Minibinder design against a Cellvibrionales HTH marR-type domain-containing protein

Target sequence: MARTNKRAKDNITEEAFQKLLDSPPPASLLPLTLNAFYWVDDSLQNLLKKNGWPNITRLQSQVLTCIDYGLIRTADIARHGGVSRQVVNRSVNELVNLGFLELTPDPDDKRAKVIEPTEEGKRIVLCALESLNEIEKVLAERIGADKLKLLRDILEMPRGAPLE

Starting binder: MRRFDRFVRRLLFMTYEEAVDAFFGDDEPHKGSPEVEELVRSMAERIVARIEALPRDDPQRARLLNVLLQLLYDYAAAQ

Computed backbone of the complex, before any changes:
Amino acid sequence: MARTNKRAKDNITEEAFQKLLDSPPPASLLPLTLNAFYWVDDSLQNLLKKNGWPNITRLQSQVLTCIDYGLIRTADIARHGGVSRQVVNRSVNELVNLGFLELTPDPDDKRAKVIEPTEEGKRIVLCALESLNEIEKVLAERIGADKLKLLRDILEMPRGAPLE
Amino acid sequence: MRRFDRFVRRLLFMTYEEAVDAFFGDDEPHKGSPEVEELVRSMAERIVARIEALPRDDPQRARLLNVLLQLLYDYAAAQ
């Protein structure tokens, strides 16, 4: 009796899960916005690769973006991205090895380093910015310029403070 | 929901596989049953595999991501 009931429950659970995989329900706003971000990021990586740049990870790309915004210390980048300093340090070192960043001594703290882009680092960032413009042009062609403008306007609207 | 919040944040920086691996690698003071953890991990990995098999513009990717988010949210909340 108990063994038979366990087997039947296991079958129903597995069948329910497989049905869920085959016909998942509509997504809420969180996965929709994440998926849109992935589409833009995938497109950006493809365009960078098309222009002869190496593959870089999503984290490496965001580190480069932080440095372009003027965040030159790992602590500031880590705080901005909500990730540990160890994770940022690893990514910075990888970008140094790729030739996109260099570390120089902090004139105010000889035990610390300041992150600066190399000339190649500046060129990949410029290519990324141009690629983002191209991505928007292609998206406007696919969904309509009016819809893209509406989306941009909605995303720029103030939402108030995050819910408490 | 510190564990789930970390998972969502990691999705901005890592692949699905890396984020799922990190989720189950996080230390929590009172982990549940190893059998339940292995079941949930297996389900998460299957969802990721299904997502990765779909075309990049397939609308089911967001739907499957929603399933993954709900699975891990529920698991973390039950701990």
């Amino acid at each position: 009796m108990a063994r038979t009931n366990k087997r039947a429950k296991d079958n129903i659970t597995e069948e329910a899960f497989q049905k869920l995989l085959d016909s998942p329900p509509p997504a809420s706003l969180l996965p929709l916005t994440l998926n849109a971000f992935y589409w833009v990021d995938d497109s950006l990586q493809n365009l960078l690769k098309k222009n002869g740049w190496p593959n870089i990870t999503r984290l490496q790309s965001q580190v480069l973006t932080c440095i372009d915004y003027g965040l030159i210390r790992t602590a500031d980048i880590a705080r901005h991205g909500g990730v540990s300093r160890q994770v940022v340090n690893r990514s910075v070192n990888e970008l140094v090895n790729l030739g996109f960043l260099e570390l120089t001594p902090d004139p105010d703290d000889k035990r610390a380093k300041v992150i600066e882009p190399t000339e190649e680092g500046k060129r990949i960032v410029l290519c990324a910015l141009e690629s983002l413009n191209e991505i928007e042009k292609v998206l406007a062609e696919r969904i309509g310029a009016d819809k893209l403008k509406l989306l941009r306007d909605i995303l720029e609207m103030p939402r108030g403070a995050p819910l408490e | 929901m510190r564990r789930f919040d970390r998972f969502v944040r990691r999705l901005l920086f890592m692949t699905y596989e890396e984020a799922v691996d990190a989720f189950f690698g996080d230390d929590e003071p009172h982990k549940g049953s190893p059998e339940v953890e292995e079941l949930v991990r297996s389900m998460a990995e299957r969802i990721v595999a299904r997502i990765e098999a779909l075309p990049r513009d397939d609308p089911q990717r967001a739907r499957l991501l929603n399933v993954l988010l709900q699975l891990l949210y529920d698991y973390a909340a039950a701990q």

All structures and binding outcomes here were computed, and none was measured.

Round 1 tried L12→E + F13→M + Q60→N on the starting binder, the first template. L12 had rested against target F37, F13 against target L59, Q62, G81 and V83, and Q60 against target P24. The set was predicted to diminish binding, so it was dropped. N60 still met P24, but E12 only grazed the target, and M13 lost V83 despite gaining a backbone hydrogen bond with L59. Reduced nonpolar contact was a plausible cause.

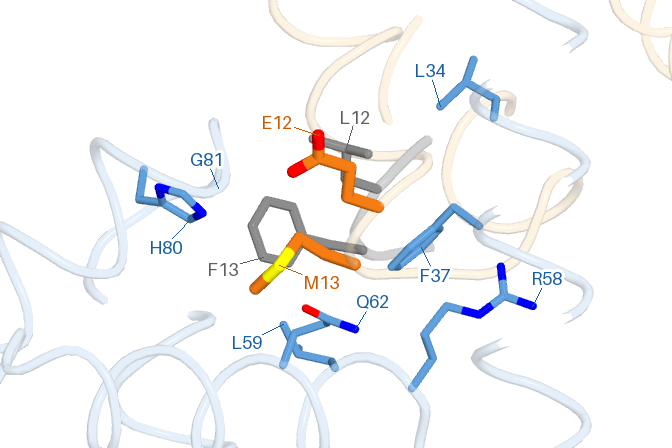
F13→M and L12→E near target F37, L59, Q62 and G81, with old side chains gray, new ones orange and target residues blue. These views use one predicted model apiece and draw its polar contacts as dashes; the discussion ignores those that don't recur across predictions.

Round 2 made M43→L + R63→W + N66→Y. M43 had touched target F17, R63 had lain along target P24–P26 and bonded to the P24 backbone, and N66 had hydrogen-bonded to target S28. Predicted binding diminished sharply. L43 added target T13, but the aromatics made neither hydrogen bond, and binder I47 and R50 loosened from target L21. The rings may have been too bulky for this proline-rich loop.

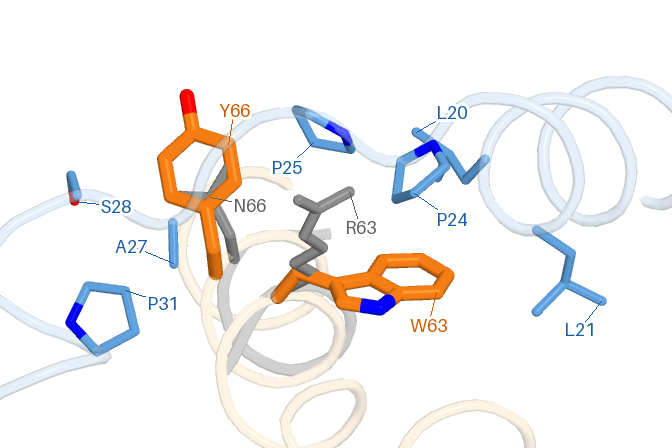
R63→W and N66→Y beside target P24, P25, S28 and P31.

Round 3 combined Y16→P + M43→R + R56→S + N66→E. Y16 had contacted target Y38, M43 target F17 and N66 target A27, S28 and P31, while R56 had formed a salt bridge with target D42. Together they were predicted to boost binding, and this became the template. P16 stayed on Y38, and S56 gave up the bridge. R43 kept F17 while adding a salt bridge to target E14 and a bond to the target's I12 backbone. E66 hydrogen-bonded to both the side chain and backbone of S28, as suits a carboxylate. These new polar links may have helped, though no change was tested alone.

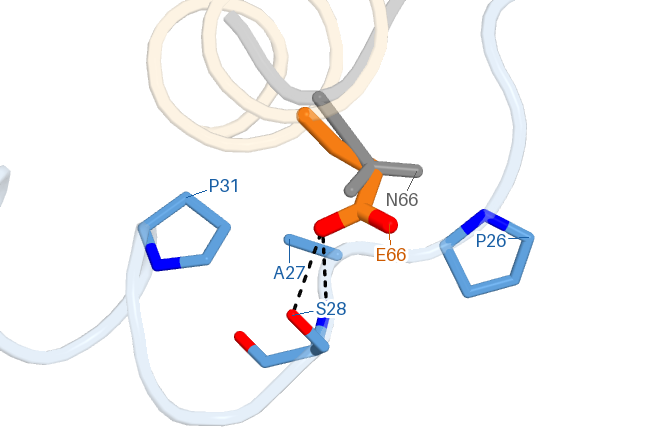
N66→E beside target A27, S28 and P31.

In round 4 the changes were M14→Y + Q60→F + R63→S. M14 had made a backbone hydrogen bond to target R58, and Q60 and R63 had both met target P24. Predicted binding hardly moved, and the template stayed. Y14 kept its bond and reached target V83, F60 remained on P24, and S63 bonded to the target's P25 backbone. New contacts may have offset the shorter reach at 63.

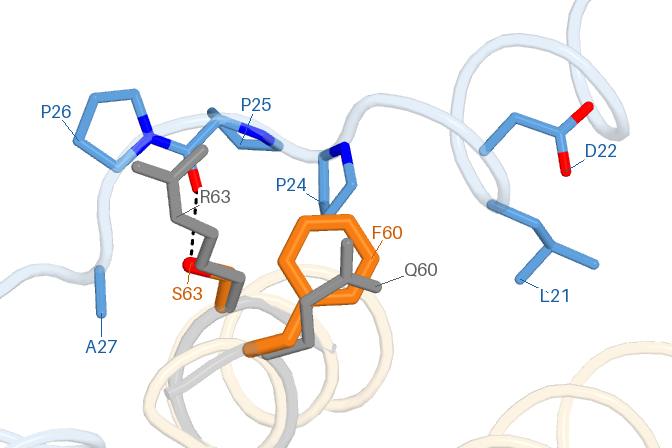
R63→S and Q60→F near target P24, P25 and P26.

Round 5 tested R6→E + M14→Q + R43→K + V67→L. R6 had skimmed target G82, M14 had bonded to target R58, R43 had engaged target I12, E14 and F17, and V67 had touched target P25. Binding was predicted to stay about level, and nothing was adopted. E6 had no lasting contact, Q14 kept the backbone bond, and L67 added target L20. K43 held only F17, suggesting that the polar links of R43 were dispensable or compensated for.

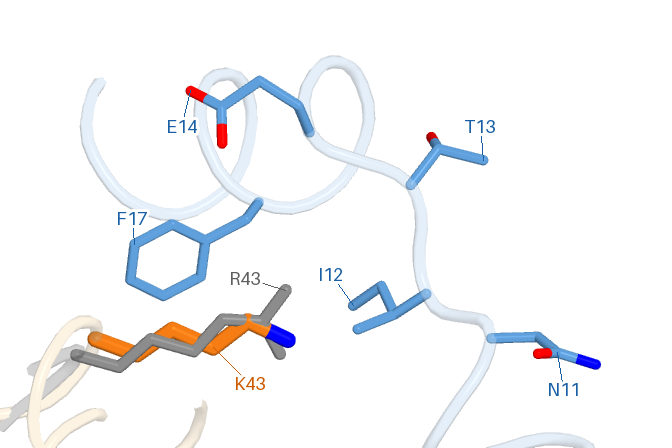
R43→K near target I12, E14 and F17.

Round 6 introduced P16→W + Q60→L + E66→I, where P16 had met target Y38, Q60 target P24, and E66 had hydrogen-bonded to target S28. The model predicted greatly diminished binding. W16 gained a hydrogen bond to Y38 and L60 kept P24. I66 stayed against the loop, but its hydrocarbon side chain could not bond to S28, a likely cost. Binder L69 also left target P31.

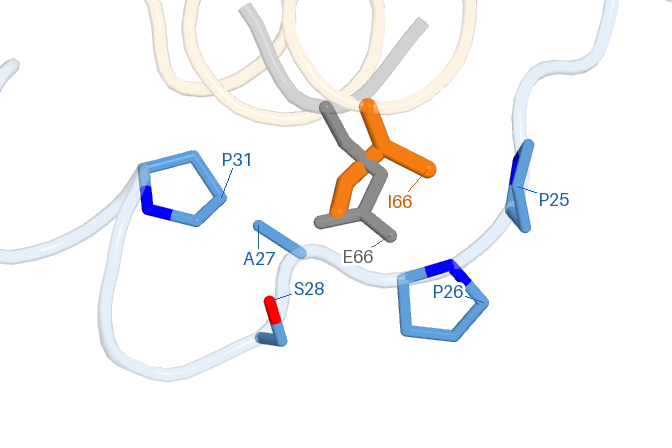
E66→I beside target A27, S28 and P31.

For round 7, the set was L11→G + L12→M + R63→A. Both leucines had leaned on target L34, and R63 had spanned target P24–P26. This was predicted to diminish binding. G11 retained only a backbone bond to target Y38, M12 met target F37 instead of L34, and A63 reached only P24. Uncovering L34 and the prolines probably buried less nonpolar surface.

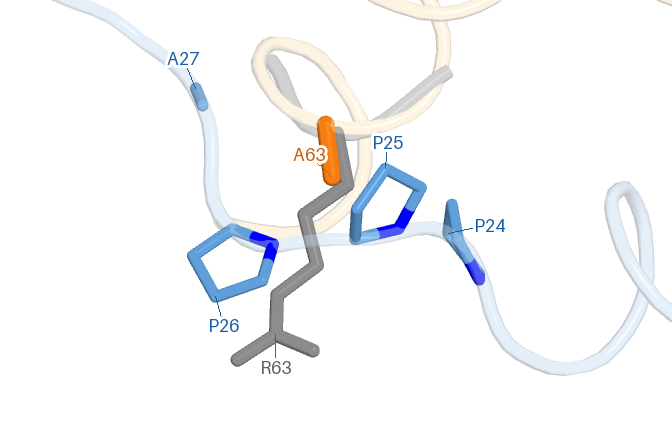
R63→A beside target P24, P25 and P26.

Round 8 brought T15→Q + R63→Y + E66→A. T15 had brushed target R58, R63 had covered target P24–P26, and E66 had bonded to target S28. Computed binding diminished. Q15 gained a hydrogen bond to R58, but Y63 touched only P24 and A66 only target P31. The weaker hold on the loop apparently outweighed the new bond.

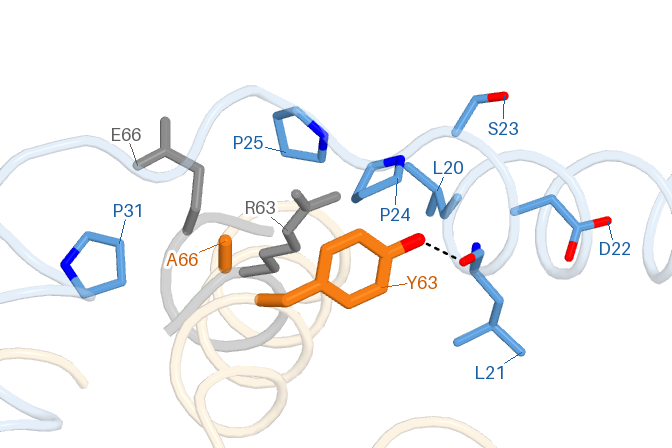
R63→Y and E66→A near target P24, P25 and P31.

Round 9 applied R50→M + L65→I + L69→A. R50 had bonded to the target's L21 backbone and paired with target D22, L65 had contacted target P31 and L34, and L69 target L30 and P31. A steep drop in binding was predicted. M50 touched L21 without either polar link, I65 traded L34 for target Y38, and A69 fell out of contact. Both the lost salt bridge and the thinner hydrophobic cover could have mattered.

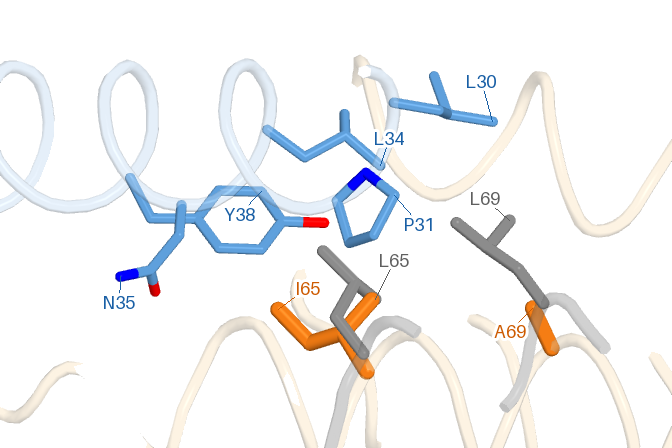
L65→I and L69→A near target L30, P31, L34 and Y38.

Round 10 tried L12→S + M14→I + R63→M. L12 had touched target L34, M14 had bonded through its backbone to target R58, and R63 had lain along target P24–P26. The combination was predicted to boost binding and became the template. S12 made a backbone hydrogen bond to target Q62, and I14 settled against target L59 and V83. M63 lost arginine's hydrogen bond but still covered the prolines, which suit a flexible, uncharged chain. Binder F13 now also reached target C66, I77 and H80, so a better-seated end of helix 1 may have contributed.

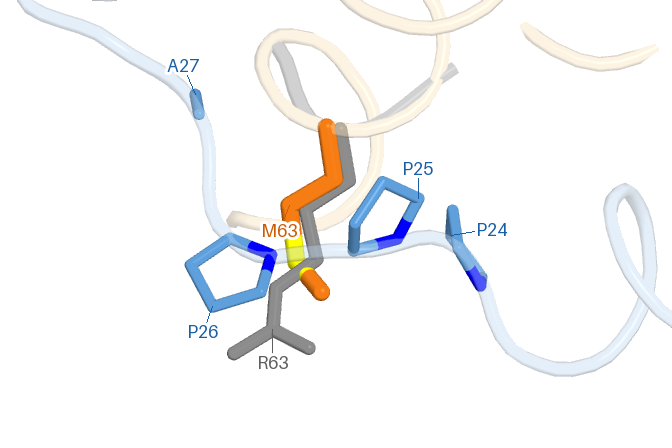
R63→M beside target P24, P25 and P26.

Round 11 made S12→N + I14→V + L69→A. S12 had bonded to target Q62, I14 had met target L59 and V83, and L69 target M1, L30 and P31. Binding was predicted to diminish. N12 preserved the backbone bond, but V14 made only glancing contact, A69 made no stable one, and binder L65 slipped off target P31 and L34. The shorter side chains probably left hydrophobic surface unfilled.

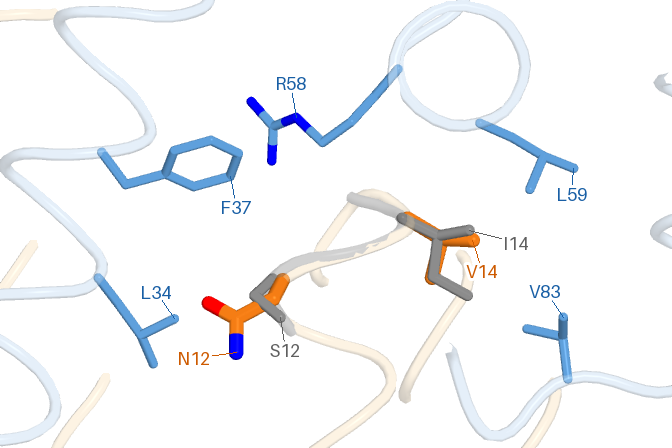
S12→N and I14→V near target R58, L59 and V83.

Round 12 combined L11→R + R43→K + A62→V + L65→A. L11 and L65 had shared target L34, R43 had paired with target E14, and A62 had sat against target L32 and N35. Predicted binding diminished greatly. The complex could not be modelled reliably, so new contacts were unknown. Since K43 had been tolerated in round 5, lost cover on L34 or crowding at 62 seemed likelier causes.

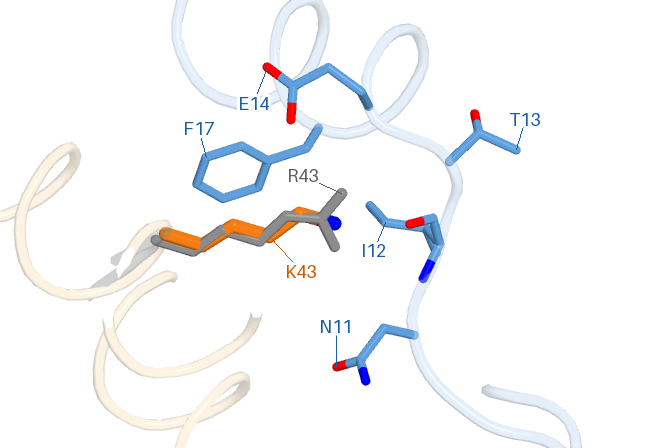
R43→K near target E14 and F17, with the variant laid onto the template's pose.

In round 13 the set was R9→E + F13→N + M63→W + V67→L. R9 had touched target G81 and G82, F13 had filled the pocket around target L59, C66, I77 and V83, and M63 and V67 had met target P25. These changes were predicted to diminish binding severely. W63 and L67 kept their contacts, but E9 disengaged and N13 only skirted the pocket. A small amide was probably a poor substitute for the nonpolar ring.

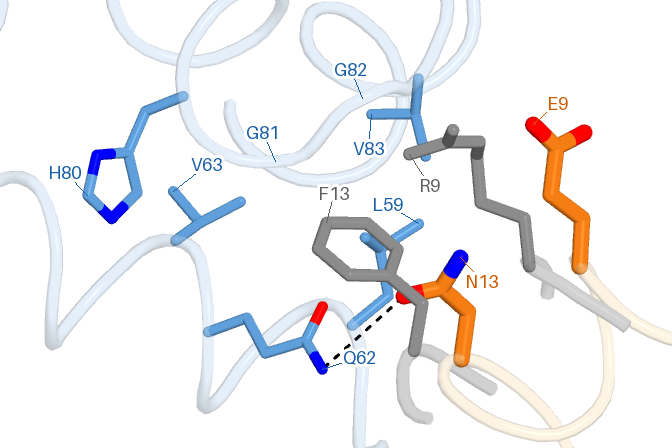
F13→N and R9→E near target L59, Q62, G81 and G82.

Round 14 tested V8→M + R9→Y + Q70→E. V8 had grazed target L30, R9 had met target G81 and G82, and Q70 target R3. The prediction was a large loss of binding. M8 contacted L30, Y9 bonded to the backbone of target G82 and V83, and E70 moved to target M1. However, binder R10 lost its bond to G82 and binder F13 lost target C66 and I77, suggesting that the new contacts displaced helix 1.

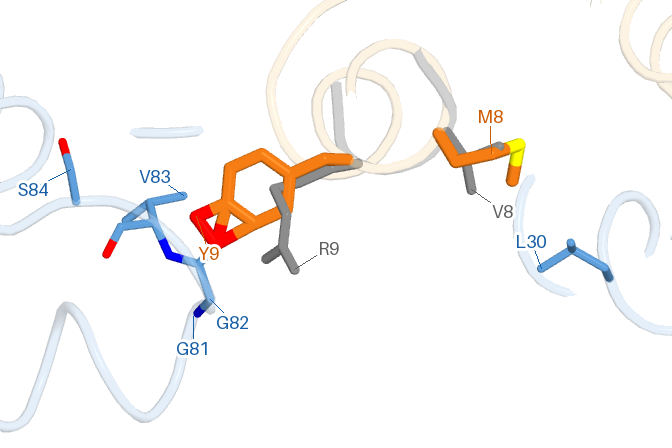
R9→Y and V8→M near target L30, G82 and V83, with the old binder laid onto the new pose.

Round 15 introduced F13→L + M63→Y + E66→Q + D74→N. F13 had occupied its pocket, M63 had covered target P24–P26, E66 had bonded to target S28, and D74 had no regular partner. Modelled binding diminished. Y63 still covered the prolines and N74 stayed free. L13 no longer reached target C66, I77, H80 or G81, and Q66 lost the bond to the S28 backbone. Either loss could have been responsible.

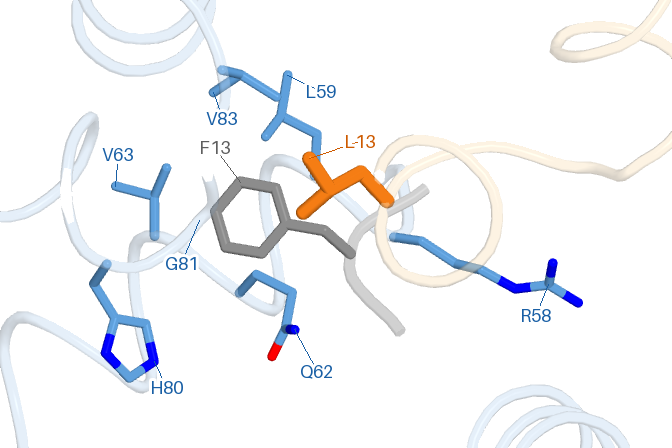
F13→L near target L59, Q62, H80 and V83.

Round 16 applied R10→P + R50→H + S56→A + E66→F. R10 had bonded to the target's G82 backbone, R50 had paired with target D22, S56 had brushed target W39, and E66 had bonded to target S28. Binding was predicted to diminish drastically. No trustworthy pose emerged, leaving the cause uncertain. Proline could have distorted helix 1, and the changes at 50 and 66 removed charged hydrogen-bonding groups.

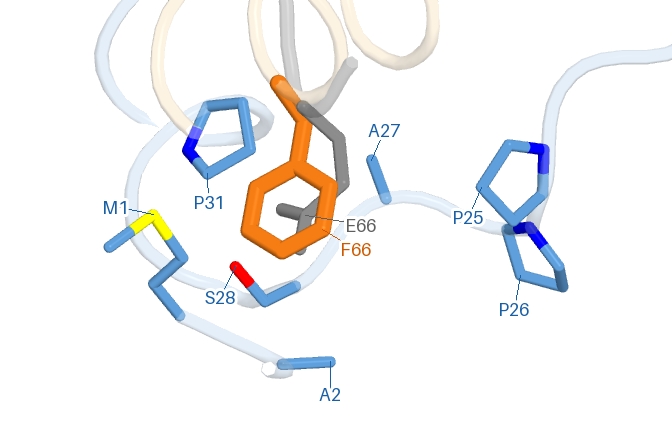
E66→F near target A27, S28 and P31, with the variant laid onto the template's pose.

Round 17 brought F13→L + E66→K + Y73→E. F13 had reached target C66 and I77, E66 had bonded to target S28, and Y73 had made no persistent contact. Predicted binding fell heavily. L13 again underfilled the pocket, and E73 stayed unengaged. K66 bonded to the target's P26 backbone instead of S28. Swapping an acceptor for a positively charged donor may have compounded the poorer fit at 13.

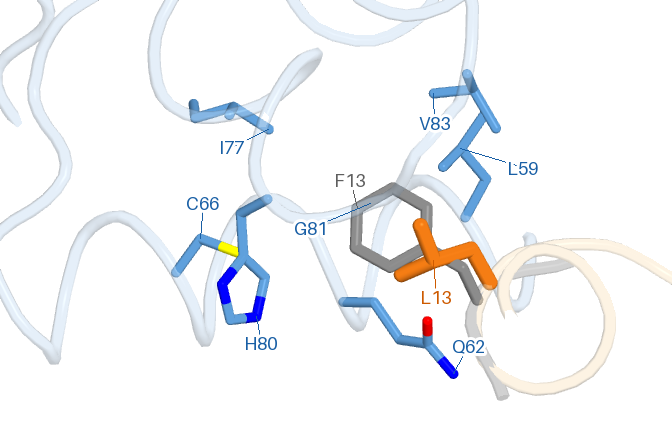
F13→L near target Q62, C66, I77 and V83.

Round 18 tried F13→Y + R61→Y + L64→A + E66→D. F13 had sat in its pocket, R61 had skimmed target N35, L64 had touched target L21 and P24, and E66 had bonded to target S28. This was predicted to diminish binding strongly. D66 kept the S28 bonds and Y61 contacted target N35 and Y38, but A64 lost its partners and Y13 retained only target L59. The pocket may not have accommodated the added hydroxyl.

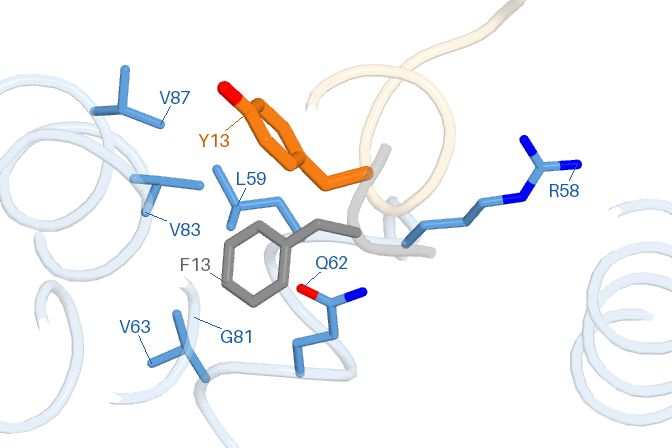
F13→Y near target L59, Q62, G81 and V83.

The best design was the template from round 10, carrying L12→S + M14→I + Y16→P + M43→R + R56→S + R63→M + N66→E. It had a confidently modelled interface and was predicted to bind far better than the starting binder.

Final sequence: MRRFDRFVRRLSFITPEEAVDAFFGDDEPHKGSPEVEELVRSRAERIVARIEALPSDDPQRAMLLEVLLQLLYDYAAAQ

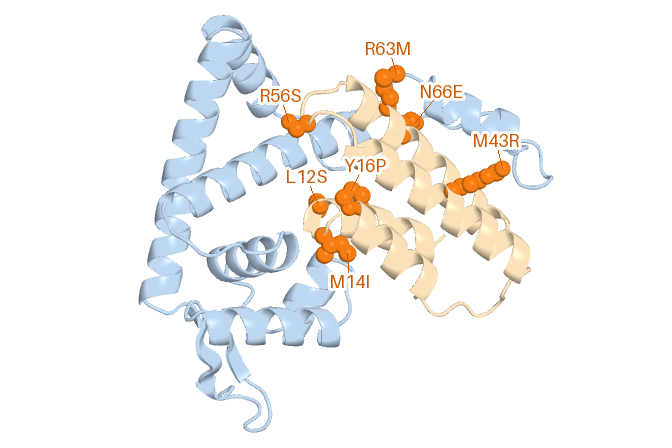
The final complex, with the target pale blue, the binder pale orange and side chains that differ from the start as orange spheres.

Although changes were only tested in groups, the predictions favored phenylalanine at binder position 13, in the pocket around target L59, C66, I77 and V83. Every set replacing it fared worse. Beside it they favored isoleucine at 14, with binder R9 and R10 against target G82. Along helix 4 they favored leucines at 64, 65 and 69 to cover target L21, L30, P31 and L34, with binder L11 also on L34. The target's proline-rich loop was best matched by methionine at 63 and by glutamate at 66 accepting hydrogen bonds from target S28. On helix 3, binder R46 and R50 complemented target E14 and D22, although R46 was never varied and R43 appeared replaceable by lysine.

The predictions argued against shortening those leucines, putting large aromatics at 63, or placing nonpolar, aromatic or positive residues at 66. They also disfavored gaining peripheral contacts at the cost of unseating binder F13.